The site on this target, a putative head-tail connector protein, posed a mixed chemical problem. Its largely helical surface placed nonpolar side chains beside charged ones, so a binder had to cover the former without stranding the latter away from water. All structures and effects described here were computed, and none came from binding measurements.

Target sequence: MTSEQKKALLVTVKNHLRVTWDEEDEDLISMIDRAIAYFKSVTGADLDFTVEGQARQLLLERCRYVYNRSTEEFENNFRHEIINLQFRVAIDERRERLGKT

Starting nanobody sequence: QVQLVESGGGLVQTGGSLRLSCAASGRSLIVYTVGWFRQAPGKEREFVSSINWNGDGTFYANSVKGRFTISRDNAKNTVYLQMNSLKAEDTAVYYCAAVVLPTPEFTNPEDYDYWGQGTQVTVSS

Predicted starting complex, target first:
Amino acid sequence: MTSEQKKALLVTVKNHLRVTWDEEDEDLISMIDRAIAYFKSVTGADLDFTVEGQARQLLLERCRYVYNRSTEEFENNFRHEIINLQFRVAIDERRERLGKT
Amino acid sequence: QVQLVESGGGLVQTGGSLRLSCAASGRSLIVYTVGWFRQAPGKEREFVSSINWNGDGTFYANSVKGRFTISRDNAKNTVYLQMNSLKAEDTAVYYCAAVVLPTPEFTNPEDYDYWGQGTQVTVSS
């Protein structure tokens, strides 16, 4: 992810959190980086968070839960969505192996 | 990519026990059906056991029912095969395999996408 892409993602996350001040930007960037690493850990893939989709929406919700100190509740509340993302990643990888362009 | 590595094989006497491990890397096994297959010299690779993605469905070849137990530990990203009451005919190279499809009833090797390199099990009298 480029610096420009991360800056754009920060703006999106701040809007999602309703944060209008800049004093937390360094902390929020760190939170976003950890959330990206979290989704890499649970899916085994580098996901594209720059496009609209399930991965981007889950990232925004992960950030909101972490920001509000409710991290454990994220996994409980989004268990089915995380599993669906894991399935989609695995199915897409299988399709690529079987010769789709 | 899923990379699978079997371990726990070895030499054991008839009636003994072994526990095989299939450790995965690169991706969580949580959405995968995992199967164990075995191949003795001069024979085709045959199905032994499988476990579905969430662990609530297991399937066994008739030749191992009651003696072998498949299980999974998603926290360790590992599938196990507990082999009890081993017989000489259990001697083979044991392979684990994975596929993203949702049922454990895949008994043909061609249904599986990812394979380990195998671990030797030798049962002596």
């Amino acid at each position: 992810m480029t610096s420009e892409q991360k800056k754009a993602l920060l703006v999106t996350v701040k809007n999602h959190l309703r944060v209008t001040w800049d004093e937390e930007d360094e902390d929020l960037i760190s939170m976003i980086d950890r959330a990206i690493a979290y989704f890499k850990s649970v899916t085994g893939a580098d996901l594209d968070f720059t496009v609209e989709g399930q991965a981007r929406q889950l990232l925004l919700e992960r950030c909101r839960y972490v920001y509000n100190r409710s991290t454990e509740e994220f996994e409980n509340n989004f268990r089915h969505e995380i599993i669906n993302l894991q399935f989609r990643v695995a199915i897409d990888e299988r399709r690529e192996r079987l010769g789709k362009t | 990519q899923v990379q699978l590595v079997e371990s726990g094989g070895g030499l054991v006497q008839t009636g003994g026990s072994l526990r095989l491990s299939c450790a995965a890397s690169g991706r969580s096994l949580i959405v995968y059906t995992v199967g164990w297959f075995r191949q003795a010299p001069g024979k085709e690779r045959e199905f032994v056991s499988s476990i579905n993605w969430n662990g609530d469905g297991t399937f066994y070849a008739n030749s191992v029912k009651g003696r072998f137990t498949i299980s999974r530990d998603n926290a360790k990203n590992t599938v196990y095969l507990q082999m009890n009451s081993l017989k000489a005919e259990d001697t083979a190279v044991y392979y684990c395999a994975a596929v993203v499809l949702p049922t454990p009833e895949f008994t043909n090797p061609e249904d599986y996408d990812y394979w380990g390199q195998g671990t030797q099990v030798t049962v002596s009298s």

Numbering runs sequentially along each chain, not by an antibody convention. Each design was compared with the working design, the best obtained up to that point.

At the start, the binder's CDR1 residues Ile30, Val31 and Tyr32, with Trp53 of CDR2, covered target Ile83, Gln86, Phe87 and Ala90. Binder Arg27 paired with target Glu93. From CDR3, Val100 met target Phe87, Ala90, Ile91 and Arg94, while Asp113 formed salt bridges with target Arg94 and Arg97.

The predicted effect of V99E on binding was favorable. The CDR3 valine had only grazed target Arg94, whereas glutamate packed against it and formed salt bridges with both Arg94 and Arg97, probably a better match for this positive patch. Binder Asp113 released Arg94, while binder Val100 (through its backbone) and Tyr114 gained hydrogen bonds to Arg94 and Arg97, respectively. The edit entered the working design.

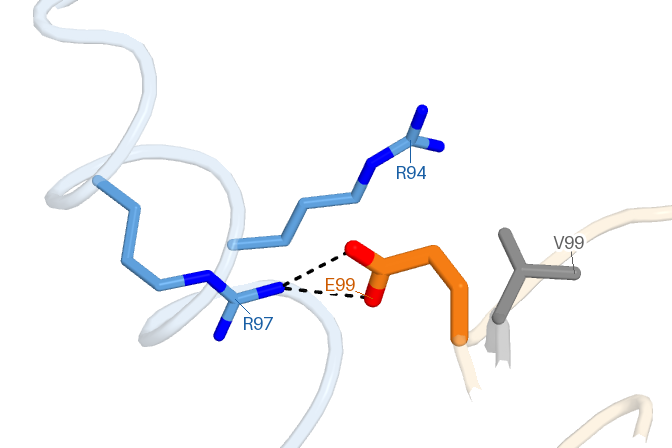
V99E beside target Arg94 and Arg97, with the old side chain in gray, the new one in orange and target residues in blue. Here and below, any dashes link polar atoms that lie close in one sampled model; a bond that most other predictions lack is treated as absent in the text.

The D113E variant's engagement with the target was predicted to remain steady. The longer acid preserved the packing and salt bridge with target Arg97, although binder Val100 lost its backbone hydrogen bond. Either carboxylate apparently served, and Asp113 was retained.

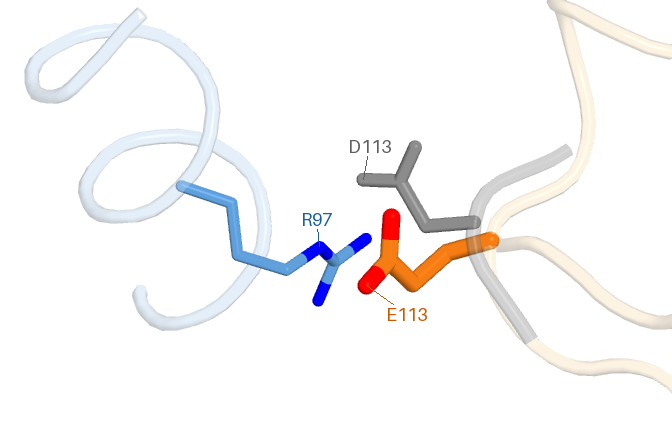
D113E beside target Arg97.

For G26L, the predicted outcome was essentially no change in affinity. Glycine and leucine at this CDR1 position both merely brushed target Gly44, so the added nonpolar bulk found little to cover. The edit was not kept.

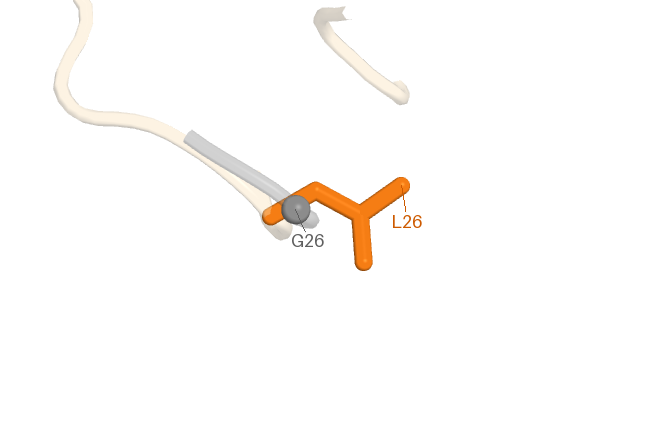
G26L, with no target residue near enough to draw.

The modelled effect of V31P on binding was favorable. Proline maintained the valine's packing against target Gln86 and Phe87 and added Ala90. Its compact ring may have fitted the helix face more fully while restraining the CDR1 backbone. Pro31 joined Glu99 in the working design.

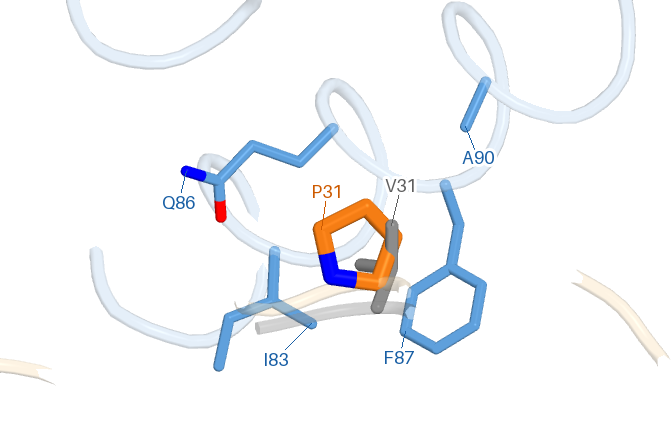
V31P beside target Ile83, Gln86, Phe87 and Ala90.

With V100F, predicted engagement faded sharply. Phenylalanine still met target Phe87, Ala90, Ile91 and Arg94, but the backbone hydrogen bond to Arg94 disappeared, and binder Ile30 left target Ile83. The large, rigid ring may have pushed the surfaces out of register. Valine stayed.

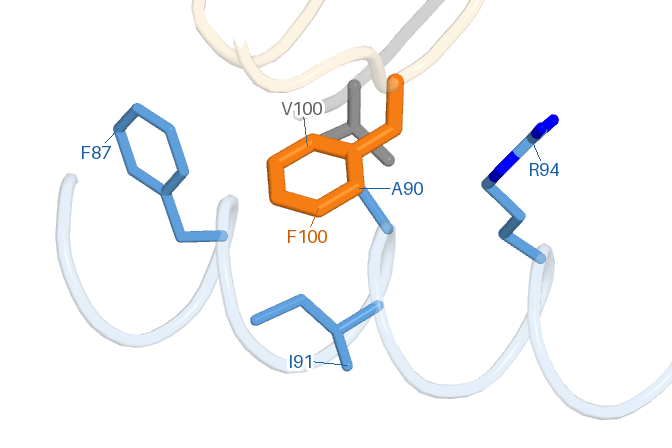
V100F beside target Phe87, Ala90, Ile91 and Arg94.

For G26Y, the predicted outcome was about the same affinity. Glycine had skimmed target Lys40, Ser41 and Gly44, and tyrosine skimmed only the last two. The aromatic ring found no firm partner and was not adopted.

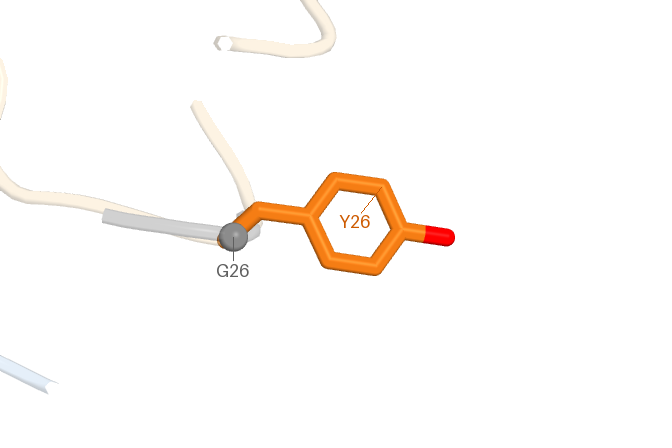
G26Y, with no target residue in drawing range.

The computed effect of E99Y on binding was strongly detrimental. Tyrosine made no lasting target contact, giving up the salt bridges to target Arg94 and Arg97. Binder Tyr114 also stopped packing on Arg97, and the return of binder Asp113 to Arg94 evidently did not compensate. Glutamate was retained.

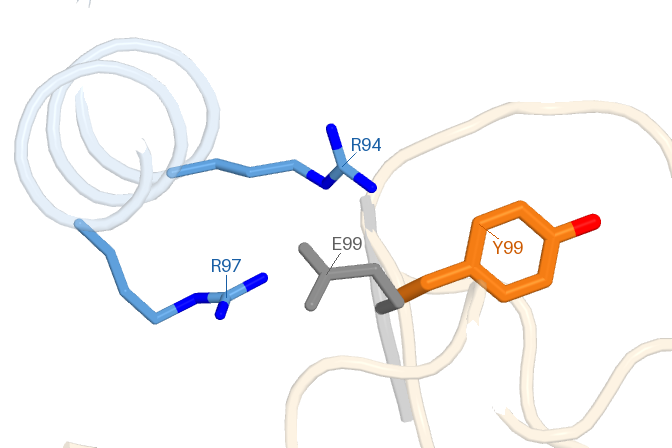
E99Y beside target Arg94 and Arg97.

The V100P variant's engagement was predicted to fade. Proline kept target Ala90 and Arg94 but lost Phe87, Ile91 and the backbone hydrogen bond, while binder Tyr32 came off Ala90. Poorer coverage of the nonpolar patch was a plausible cause, and the edit was dropped.

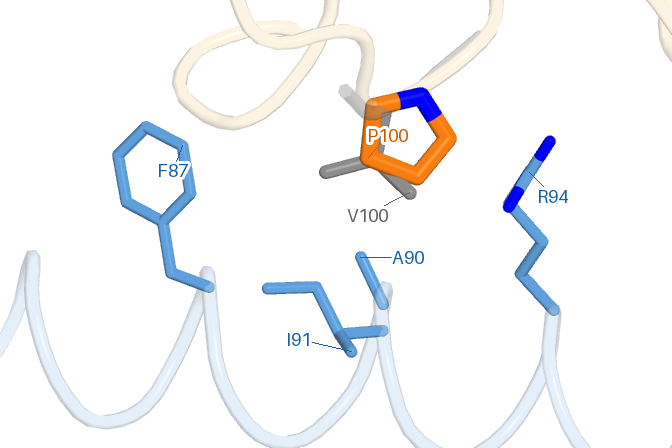
V100P beside target Phe87, Ala90, Ile91 and Arg94.

For E99Q, the predicted outcome was a large loss of affinity. Glutamine resembles glutamate in shape but is uncharged, and it held neither target arginine. Binder Asp113 again moved to Arg94, Val100 lost its hydrogen bond, and Ile30 left target Ile83. This pointed to charge as the key property of Glu99, which stayed.

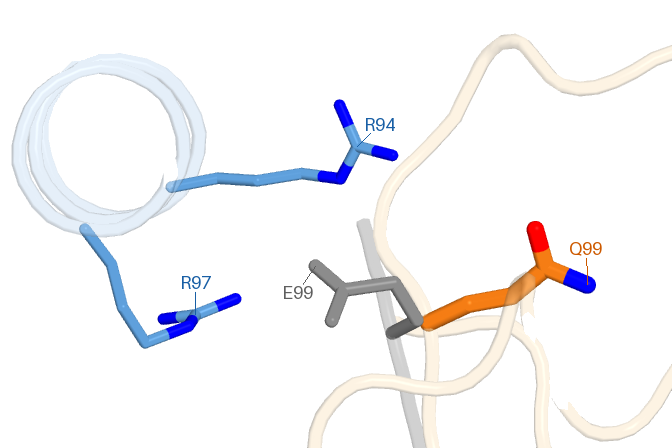
E99Q beside target Arg94 and Arg97.

The predicted effect of R27L on binding was detrimental. The CDR1 arginine had hydrogen-bonded to the backbone of target Thr43 and Gln86, packed against Thr43 and Gly44, and formed a salt bridge with Glu93. Leucine, shorter and nonpolar, only brushed Gly44, presumably leaving those polar groups without a binder partner. Arginine was kept.

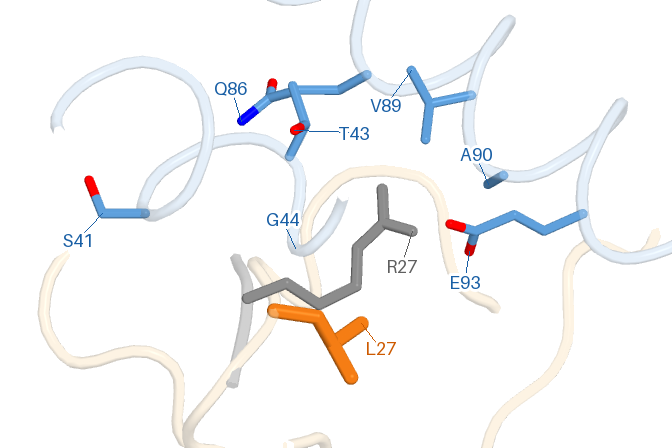
R27L near target Thr43, Gly44, Gln86 and Glu93.

With D111A, modelled engagement faded markedly. Both side chains at this CDR3 position barely reached target Arg94, so direct contacts did not explain the loss. However, binder Glu99 lost its salt bridge to target Arg97, Val100 lost its hydrogen bond, and Asp113 shifted onto Arg94. Asp111, which was retained, may have organized the loop or added useful negative charge.

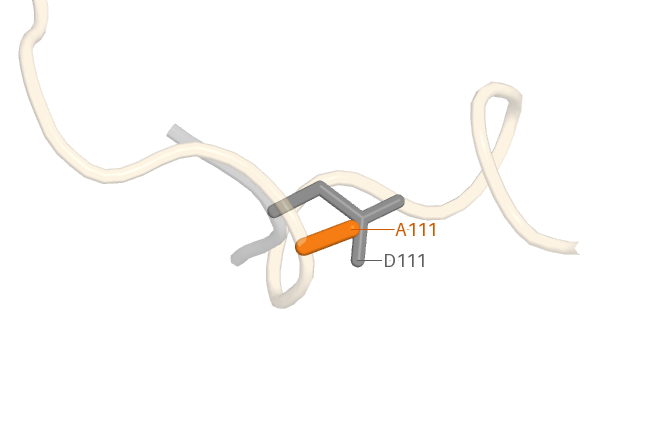
D111A, with no target residue close enough to show.

For P31T, the predicted outcome was a large loss of affinity. Threonine touched target Gln86 and Phe87 but not Ala90. Binder Tyr32 also lost Ala90, and Arg27 stopped packing on target Thr43. Like valine, threonine lacks the ring that may have held CDR1 in place, so proline remained.

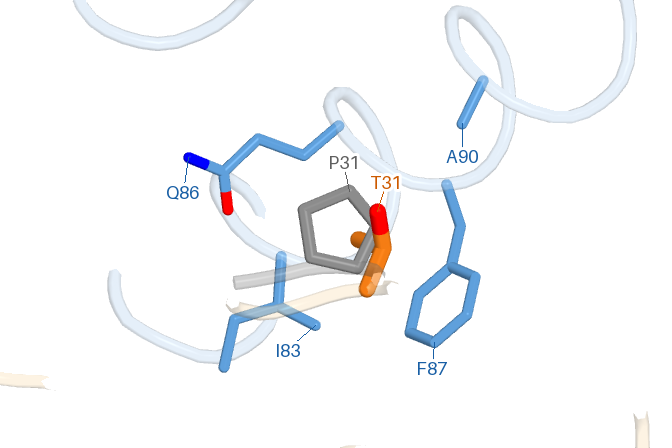
P31T beside target Ile83, Gln86, Phe87 and Ala90.

The computed effect of S28A on binding was neutral. Both small side chains packed against target Val42, suggesting that this CDR1 contact did not need the hydroxyl. The working design was unchanged.

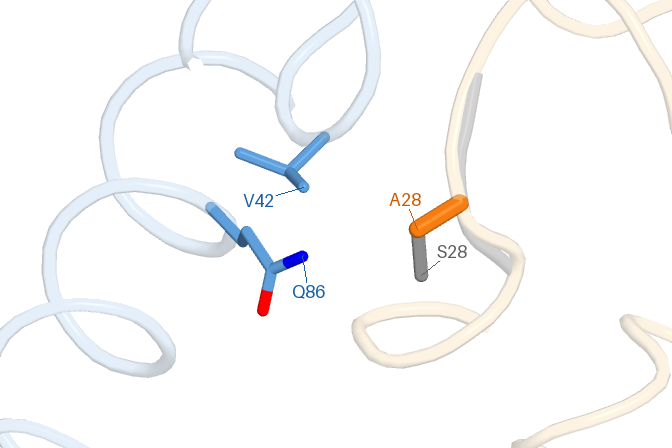
S28A beside target Val42 and Gln86.

The R27E variant's engagement was predicted to fade severely. No reliable bound arrangement emerged, so its contacts could not be assessed. Placing an acid where arginine had paired with target Glu93 and backbone carbonyls would be expected to cause repulsion. The edit was discarded.

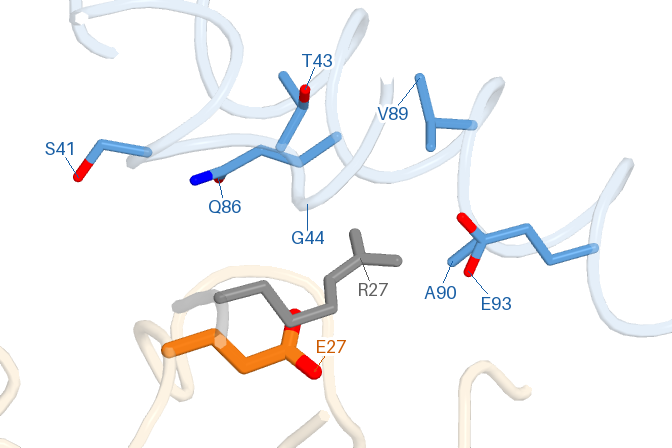
R27E near target Thr43, Gly44, Gln86 and Glu93.

For V100L, the predicted outcome was no appreciable change in affinity. Leucine covered target Phe87, Ala90, Ile91 and Arg94 as valine had, though without the backbone hydrogen bond. That bond thus seemed less important than a well-fitting aliphatic side chain. Valine was kept.

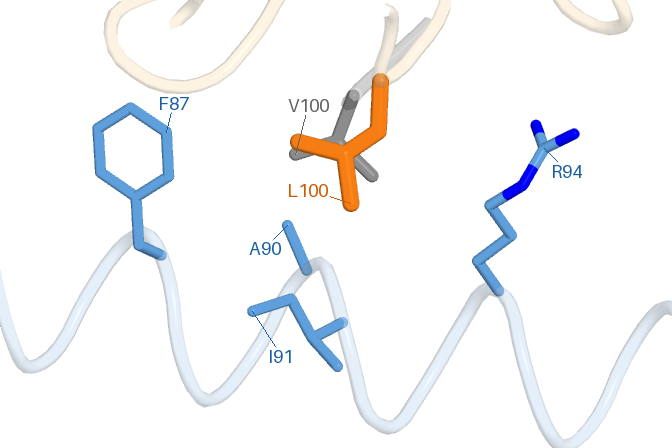
V100L beside target Phe87, Ala90, Ile91 and Arg94.

The modelled effect of E99D on binding was detrimental, though less so than removing the charge. Aspartate still packed on target Arg94 and bridged to both arginines, but binder Val100 lost its hydrogen bond. The shorter side chain may have reached its partners with poorer geometry, and glutamate stayed.

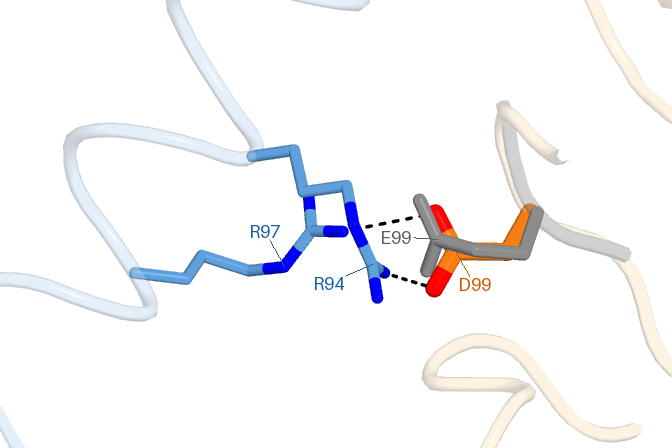
E99D beside target Arg94 and Arg97.

The G26N variant's engagement was predicted to intensify. Glycine had skimmed target Lys40, Ser41 and Gly44, while asparagine only grazed Ser41, so the contacts offered no explanation. An influence on CDR1 conformation was possible but unproven. Asn26 entered the working design.

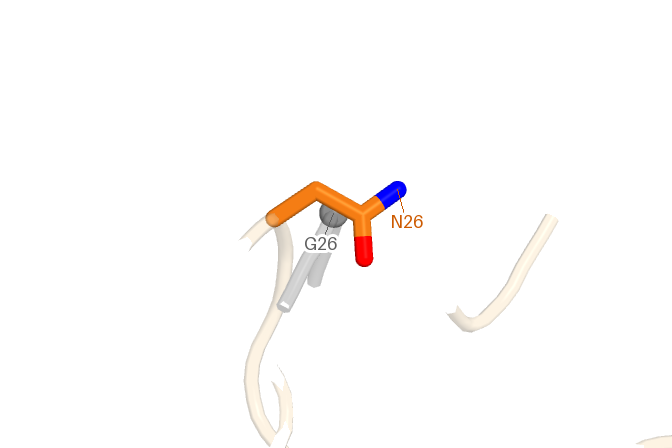
G26N, with no target residue near enough to draw.

For L101I, the predicted outcome was a loss of affinity. The CDR3 leucine had packed against target Ile91, whereas isoleucine lay against Arg94 instead. Branching closer to the backbone probably redirected the side chain away from its nonpolar partner. Leucine was retained.

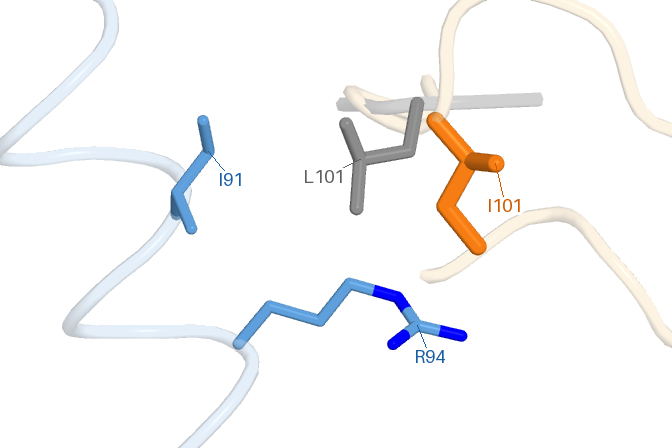
L101I beside target Ile91 and Arg94.

The best design overall carried V99E, V31P and G26N. It was predicted to bind far better than the starting nanobody, with moderate confidence in the modelled interface. In that model, binder Glu99 packed on target Arg94 and held a salt bridge only to Arg97.

Final sequence: QVQLVESGGGLVQTGGSLRLSCAASNRSLIPYTVGWFRQAPGKEREFVSSINWNGDGTFYANSVKGRFTISRDNAKNTVYLQMNSLKAEDTAVYYCAAEVLPTPEFTNPEDYDYWGQGTQVTVSS

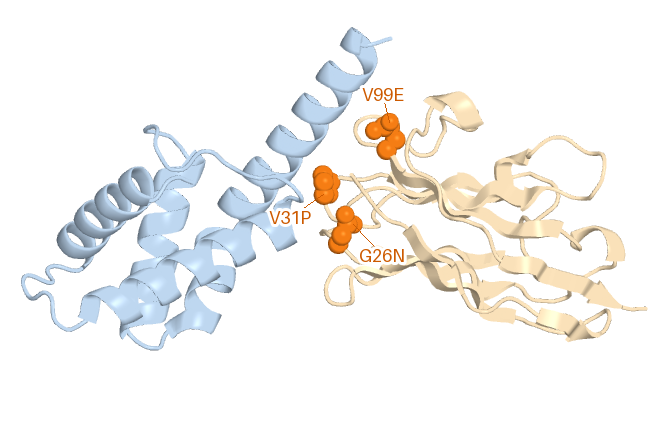
The final complex, with the target in pale blue, the binder in pale orange and side chains that differ from the start as orange spheres.

The predictions favored a close-fitting nonpolar center flanked by complementary charges. Over target Phe87, Ala90 and Ile91, they favored proline at binder position 31, valine or leucine at 100 and leucine at 101, alongside the untested Ile30, Tyr32 and Trp53. On one flank, target Glu93 and the Thr43 backbone were best served by binder Arg27. On the other, target Arg94 and Arg97 called for glutamate at binder position 99, with Asp111 in support and either acid at 113. At the edge, binder position 28 accepted serine or alanine, and position 26 favored asparagine for unclear reasons.

The predictions argued against removing or reversing the charge at binder position 27, neutralizing 99 or 111, and shortening the acid at 99. They also disfavored phenylalanine or proline at 100, threonine at 31 and isoleucine at 101.